# Side-chain preferences of a minibinder against a surface-adhesin protein E-like target

The target is a surface-adhesin protein E-like domain-containing protein from Acetobacteraceae.

Target sequence: MGYRVVVAVLAAGIACGGMADDARAAQEQPLSPSAHPAANLQKLPPYQNKVNEYIDLASVQVHGTHATAAFIQDFDEEMIRHGLPFASVRFSVVYNCAADTYRTLSYSTWSAHMGTGHRIADGPVPRGEMAVDPSLRDGRRIACSHVAGKHEGDN

Starting minibinder sequence: MTKEKLRELLRLYGIFLKRKGFSPEIISLFQKIVFDAVVAYGVFNAKKSAEEKLREAHEERGDISQDDLDELLKFASDTFDILKKHV

Backbone model:
């Protein structure tokens, strides 16, 4: 199988010193999916009709008990932001894997599907943490899996 | 337009509000305000009522800043723009 991948991609993450700075480093460095959008995108199970979501597996970085990841939301229907039509969103989050919370690091809307075309708007970045909800649960599982160590069986 | 399509579009826009960091309580309030205005006045006549209700919520609640109100008003405008296309 041609998928042995990819462990090297994880190592491309930012080397941060010290546990005390892990969440701050993740907060200050928004992750963007690559310009070659299909390289490491994994489609997430749908939680909402007409929204297709993908995690960029190459974007996943682990910093202590935190993990960051970038995502694409792709809409089946025309959406409007600031009076302009858009088809997709690129966003990134930092998960606090111990507290099961997240914060959005970056957010932008795009005129074409799969985070392509031209950027229409960036949103403000939230300042507080929020509890992970169903819409981010699968992304959290993937991103945080490398933080939790090896637990087999029970859950 | 049907109430079901209205609910669907409001759910889609709720996703954006969540990613921008609005709480579930504020998202529900926004969706209710827009939904009720459309039901009461129809898509073409509801925007002023929705905007008035959003401004009232800002005045009455301590958890909606002026910046938050400005964003919610822009989302309402976007919502009405797309709703008019589904009439």
């Amino acid at each position: 199988m041609g998928y042995r991948v990819v462990v090297a991609v994880l190592a491309a993450g930012i080397a941060c010193g010290g546990m005390a700075d892990d969440a701050r480093a993740a907060q200050e460095q928004p992750l963007s999916p690559s310009a070659h959008p299909a390289a490491n995108l994994q489609k997430l199970p749908p939680y909402q009709n007409k929204v297709n979501e993908y995690i960029d597996l190459a974007s996943v970085q682990v910093h202590g008990t935190h993990a960051t990841a970038a995502f694409i939301q792709d809409f089946d229907e025309e959406m409007i932001r600031h009076g302009l039509p858009f088809a997709s969103v690129r966003f990134s989050v930092v998960y606090n894997c111990a507290a099961d919370t997240y914060r959005t690091l970056s957010y932008s809307t795009w005129s074409a599907h799969m985070g392509t075309g031209h950027r229409i708007a960036d949103g403000p970045v939230p300042r507080g943490e929020m509890a992970v909800d169903p819409s981010l649960r699968d992304g959290r599982r993937i991103a945080c899996s490398h933080v939790a160590g090896k637990h087999e069986g029970d859950n | 337009m049907t109430k079901e399509k209205l609910r669907e579009l409001l759910r889609l826009y709720g996703i954006f509000l969540k990613r921008k960091g609005f709480s579930p309580e504020i998202i529900s309030l926004f969706q209710k305000i827009v939904f009720d205005a459309v039901v009461a006045y129809g898509v073409f006549n509801a925007k002023k009522s929705a905007e008035e209700k959003l401004r009232e919520a800002h005045e009455e609640r301590g958890d909606i800043s002026q910046d938050d109100l400005d964003e919610l008003l822009k989302f309402a405008s976007d919502t009405f723009d797309i709703l008019k296309k589904h009439v």

Every structure and every effect on binding described here is computed rather than measured.

## 1. L12→V + Y13→I

The starting design is the first template. In its helix 1, L12 and Y13 both rest against target M79, and Y13 hydrogen-bonds to the backbone of target I80. Assuming the binder acquires L12→V + Y13→I, the complex is predicted to be far less stable. No reliable binding geometry emerges. Shorter, β-branched residues may reach the target poorly and suit the helix less, but neither swap can be blamed alone.

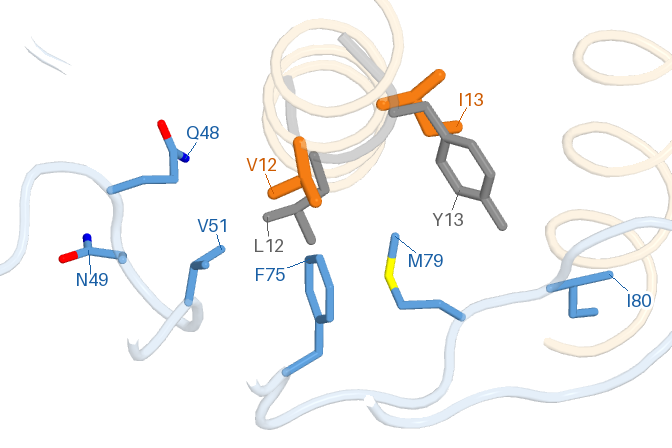
L12→V + Y13→I overlaid on the template's pose, with old side chains gray, new ones orange and target residues, including M79 and I80, blue. Each close-up shows one of several predicted models, with close polar atoms joined by dashes; only those that persist from model to model count as bonds in the text.

## 2. K85→R

Binder K85, in helix 4, forms a salt bridge with target E78. The predicted effect of K85→R on binding is roughly neutral, and the template stays. Arginine makes the same bridge, suggesting that either positive side chain serves here.

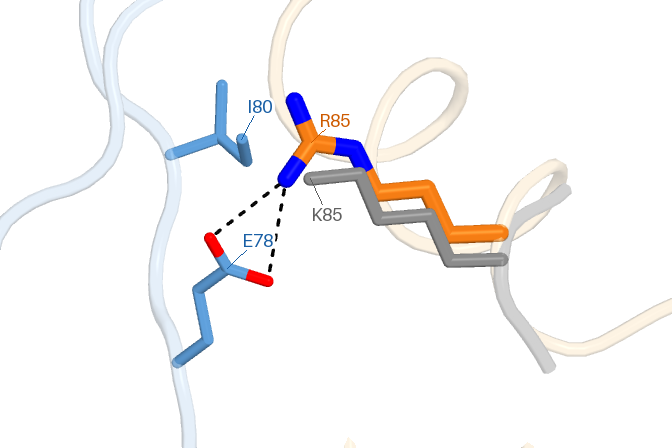
K85→R beside target E78 and I80.

## 3. E8→K + D78→F

Binder E8, in helix 1, pairs with target K50 and lies near target E77. Binder D78, in helix 4, touches target I80, bridges to R81 and hydrogen-bonds to the H82 and G83 backbone. Versus the template, E8→K + D78→F is expected to bind far worse. The binder cannot be placed with confidence. Charge reversal beside K50 and loss of the aspartate's polar network are both plausible causes.

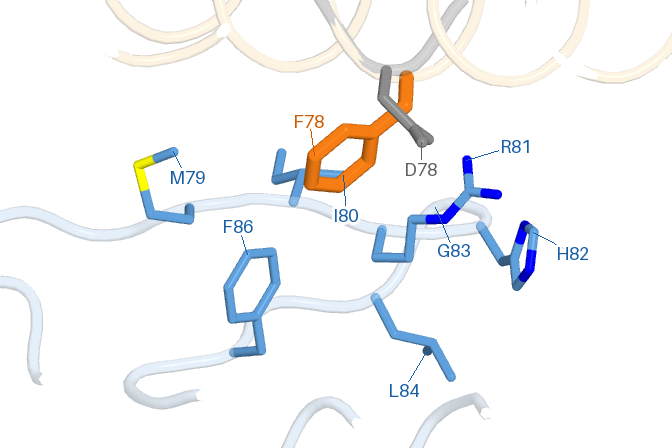
D78→F overlaid on the template's pose, near target I80, R81, H82 and G83.

## 4. Y13→V

This design alters only binder Y13, the partner of target M79 and the I80 backbone. With Y13→V, the modelled complex is much less stable. Its geometry is uncertain, but valine lacks both the ring and the hydroxyl, so lost reach and hydrogen bonding probably contribute.

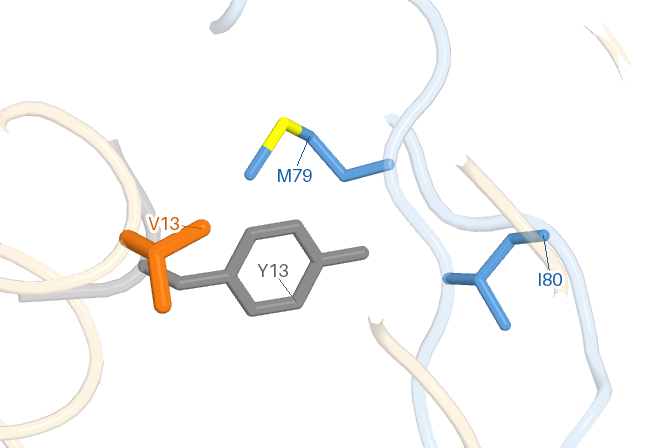
Y13→V overlaid on the template's pose, with target M79 and I80.

## 5. P24→I

Binder P24, in helix 2, only grazes target M130. The computed effect of P24→I on binding is about neutral, and the swap is not kept. Isoleucine finds no lasting partner, so the position seems peripheral. Elsewhere, binder I15 meets target V51 and binder K18 hydrogen-bonds to target Y47, without evident net benefit.

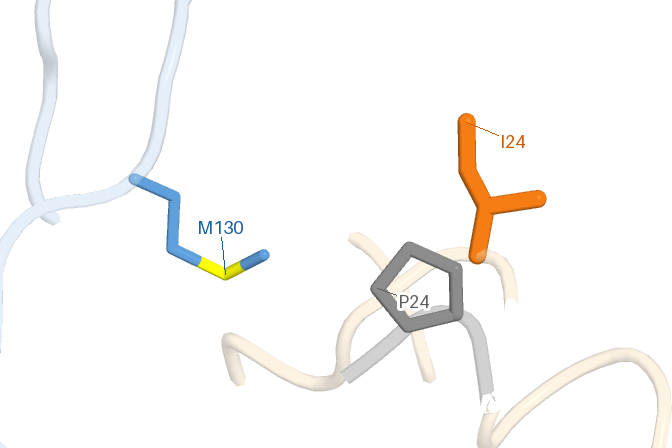
P24→I near target M130.

## 6. Y13→E

Here an acidic side chain replaces binder Y13, which lies against target M79 and bonds to the I80 backbone. Versus the template, Y13→E is predicted to bind far worse. Glutamate forms a salt bridge with target R81, and binder I82 gains contact with target M79. These apparently cannot replace the tyrosine's packing and backbone hydrogen bond, consistent with the isoleucine and valine designs.

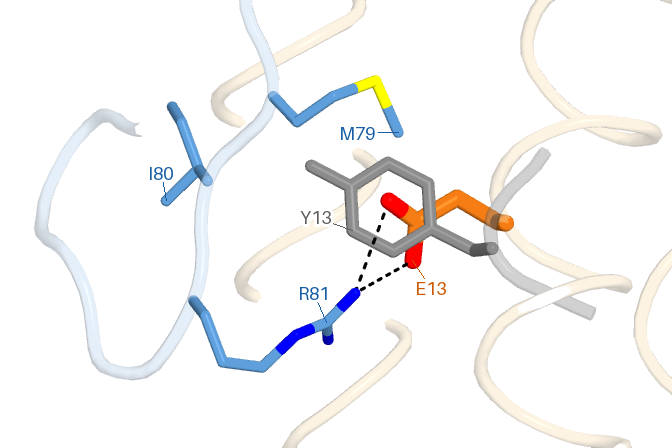
Y13→E with target M79, I80 and R81.

## 7. F16→L + F75→I

Binder F16, in helix 1, nestles among target F75, M79, F86, V89 and Y107. The binder's own F75, in helix 4, leans on target R81. Assuming the binder takes F16→L + F75→I, the complex is expected to be far less stable. No dependable arrangement is found. Both replacements remain hydrophobic, which hints that aromatic size or shape matters at one or both sites.

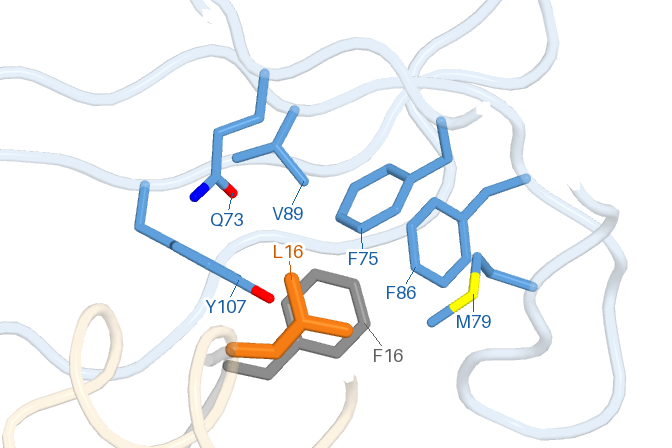
F16→L overlaid on the template's pose, among target F75, M79, F86, V89 and Y107.

## 8. F16→Y

This swap adds a hydroxyl to binder F16 within the same largely nonpolar pocket. The predicted effect of F16→Y on binding is strongly negative. The model settles on no trustworthy placement. The pocket may lack room for the hydroxyl, or a partner to compensate for burying it.

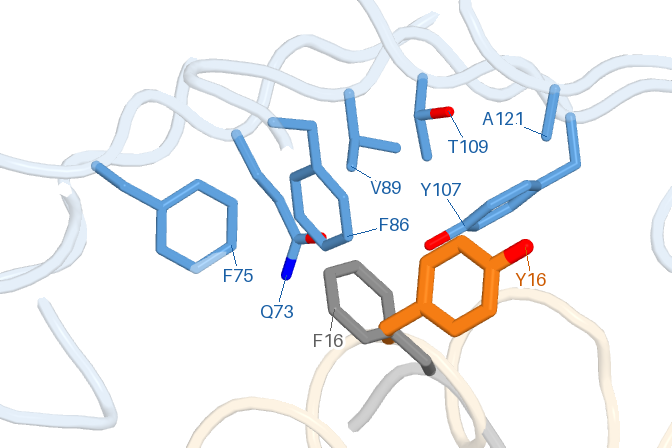
F16→Y with target Q73, F75, F86, V89 and Y107.

## 9. K20→L + D81→W

Binder K20, in helix 1, touches target P124 and sits near the similarly charged target R81. Binder D81, in helix 4, contacts target I80. Versus the template, K20→L + D81→W is predicted to bind far better, and this design becomes the template.

L20 now lies against target F91 and Y107, while W81 keeps the I80 contact. Binder L12 gains target K50 and V51, and binder I15 also reaches V51. Relief of charge repulsion and better nonpolar coverage probably help, although each swap's share is unknown.

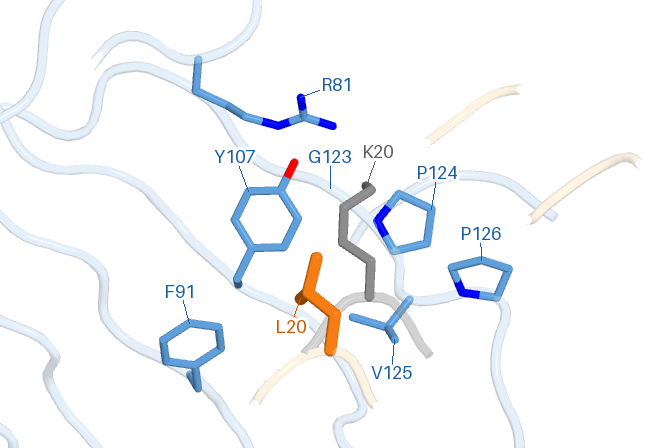
K20→L near target R81, F91, Y107 and P124.

## 10. E8→T + F16→A

In the new template, binder E8 still bridges to target K50, and binder F16 contacts target F86, V89, F91 and Y107. With E8→T + F16→A, the computed complex is less stable. T8 merely brushes K50, as A16 does Y107. Binder R11 gains contacts with target Q48 and N49, but these seem insufficient to offset the missing salt bridge and ring.

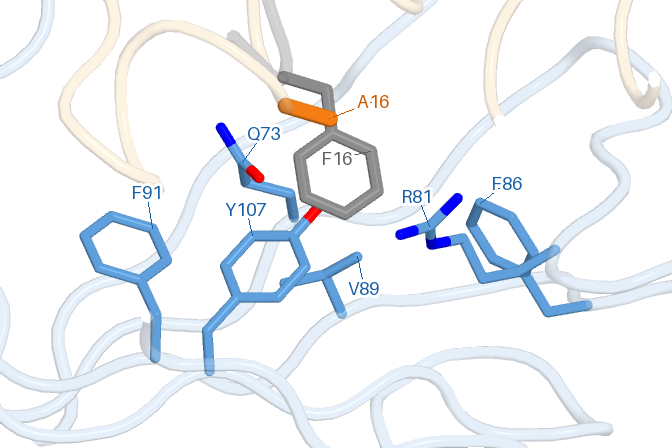
F16→A among target F86, V89, F91 and Y107.

## 11. R11→K + F16→N

Binder R11, in helix 1, hydrogen-bonds to the backbone of target N49, while binder F16 occupies its pocket. The modelled effect of R11→K + F16→N on binding is negative. K11 rests on target Q48 without that bond, and N16 only skims the pocket lining. A small polar amide is probably a poor substitute for the ring, though the lysine may also contribute.

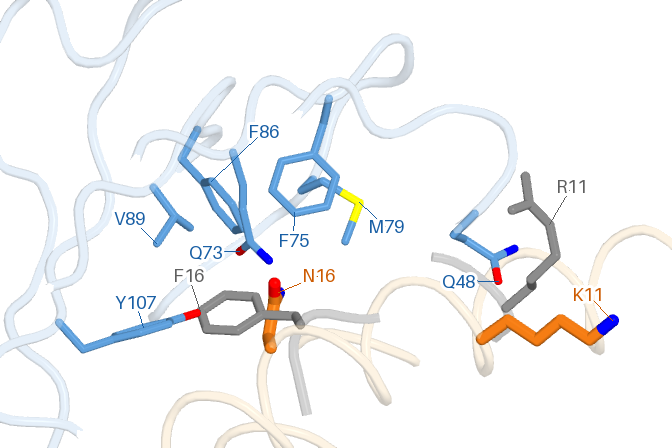
R11→K + F16→N with target Q48, F75, F86, V89 and Y107.

## 12. K18→R + R19→H

In helix 1, binder K18 hydrogen-bonds to target S135 and, through its backbone, to Y102. Binder R19 bridges to target E53, touches F91 and L136, and bonds through its backbone to T104. Versus the template, K18→R + R19→H is expected to bind far worse.

R18 gains a salt bridge with target D133. H19 keeps the packing and backbone bond and adds a hydrogen bond to target Q73, but loses E53. That loss is a plausible cause, since histidine is shorter and mostly uncharged, but the swaps are not tested separately.

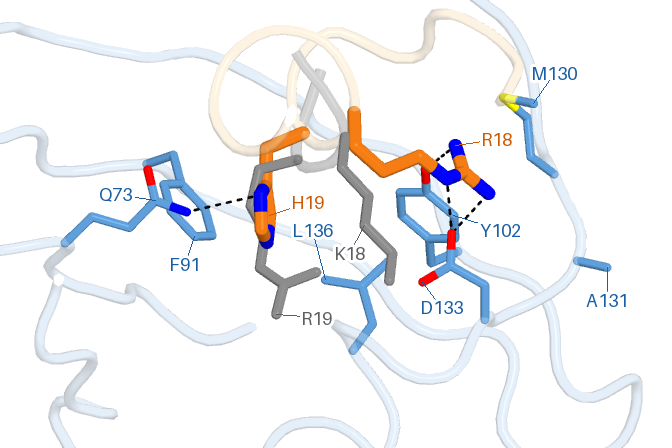
K18→R + R19→H with target Q73, F91, Y102, D133 and L136.

## 13. W81→I

Binder W81 lies against target I80. Assuming the binder acquires W81→I, the complex is predicted to be more stable, and the swap joins the template. Isoleucine keeps the same partner, and binder R11 gains a hydrogen bond to target Q48. A compact aliphatic residue may fit I80 more comfortably, though the local contacts do not explain the difference.

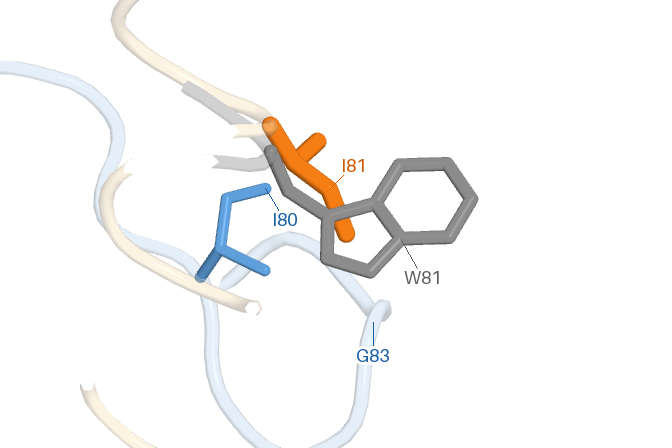
W81→I beside target I80 and G83.

## 14. L20→W + F22→L

Binder L20 contacts target F91, Y107 and V125. Binder F22, in the following loop, makes only glancing contact with target R127 and M130. The computed effect of L20→W + F22→L on binding is positive, and both swaps are carried forward. W20 keeps the leucine's partners and adds target R81 and R127, while L22 settles against R127. The broad indole may suit this mix of aromatic and arginine side chains, but either swap could supply the gain.

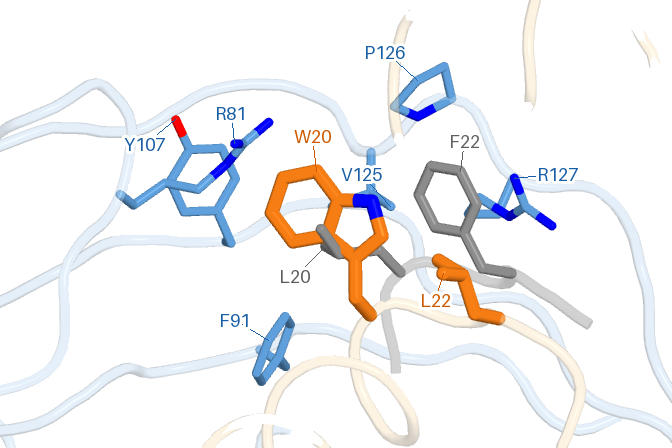
L20→W + F22→L with target R81, F91, Y107, V125 and R127.

## 15. G21→D + K74→Q

Binder G21, in the loop, hydrogen-bonds through its backbone to target R127. Binder K74, in helix 4, scarcely reaches target R81. Versus the template, G21→D + K74→Q is predicted to bind far worse. D21 meets target P126 and loses the R127 bond, Q74 touches target H82, and binder R11 loses its bonds to target Q48 and N49. The loop may need a backbone shape that glycine adopts most easily.

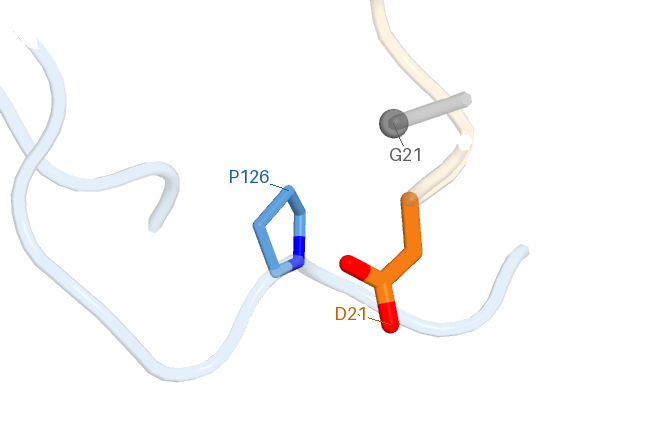
G21→D near target P126, with the old binder overlaid on the new pose.

## 16. R11→H + G21→K

Binder R11 hydrogen-bonds to target Q48 and the N49 backbone, and binder G21 to target R127. With R11→H + G21→K, the modelled complex is far less stable. H11 keeps Q48 but loses N49, while K21 loses R127 and only grazes target P124 and P126. That both charges fare badly at position 21 suggests a need for glycine, although each design carries a second swap.

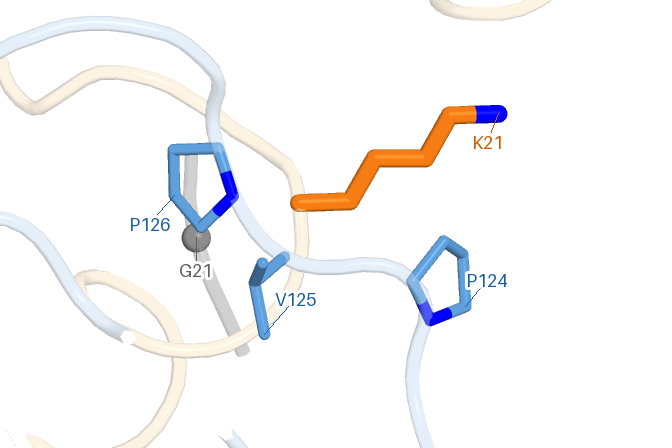
G21→K near target P124, V125 and P126, with the old binder overlaid on the new pose.

## 17. L22→D

Binder L22 rests against target R127. The predicted effect of L22→D on binding is strongly negative, so leucine stays. No reliable geometry is obtained. Although aspartate could in principle pair with arginine, nonpolar contact or the loop's shape probably matters more.

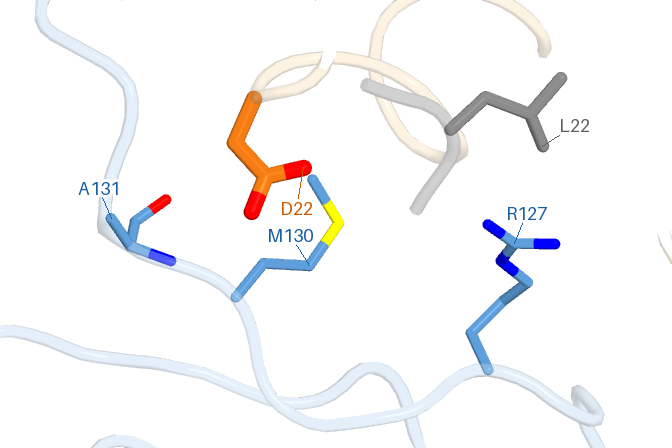
L22→D overlaid on the template's pose, with target R127, M130 and A131.

## What the predictions favor

Design 14 is the best overall and is predicted to bind far better than the start, with a confidently modelled interface. Its net changes are K20→W + F22→L + D81→I.

Final sequence: MTKEKLRELLRLYGIFLKRWGLSPEIISLFQKIVFDAVVAYGVFNAKKSAEEKLREAHEERGDISQDDLDELLKFASDTFIILKKHV

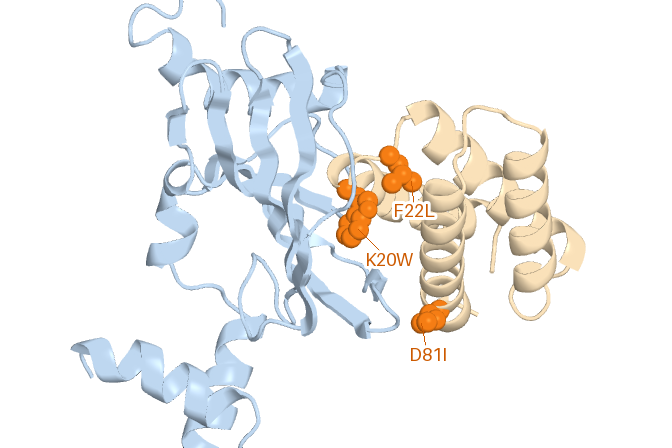
The final complex, with the target pale blue, the binder pale orange and side chains that differ from the start as orange spheres.

On binder helix 1, the predictions favor tyrosine at 13 to reach the backbone of target I80, and phenylalanine at 16 to fill the pocket around target F86, V89 and F91. Paired swaps also point to a large hydrophobic residue at 20 against target F91 and Y107, glutamate at 8 for target K50, and arginines at 11 and 19 for target N49 and E53, respectively. In the binder's loop, glycine at 21 and leucine at 22 appear to suit target R127.

On binder helix 4, isoleucine is preferred to tryptophan at 81, and either lysine or arginine serves at 85. Binder F75 and D78, which engage target R81, are best retained, though neither is tested alone.

The changes to avoid in the binder are smaller residues at 13, smaller or more polar ones at 16, aspartate at 22 and, less certainly, lysine at 20 or a charged side chain at 21. An opposite charge nearby on the target is not reason enough to give up a well-fitted nonpolar contact or a backbone hydrogen bond.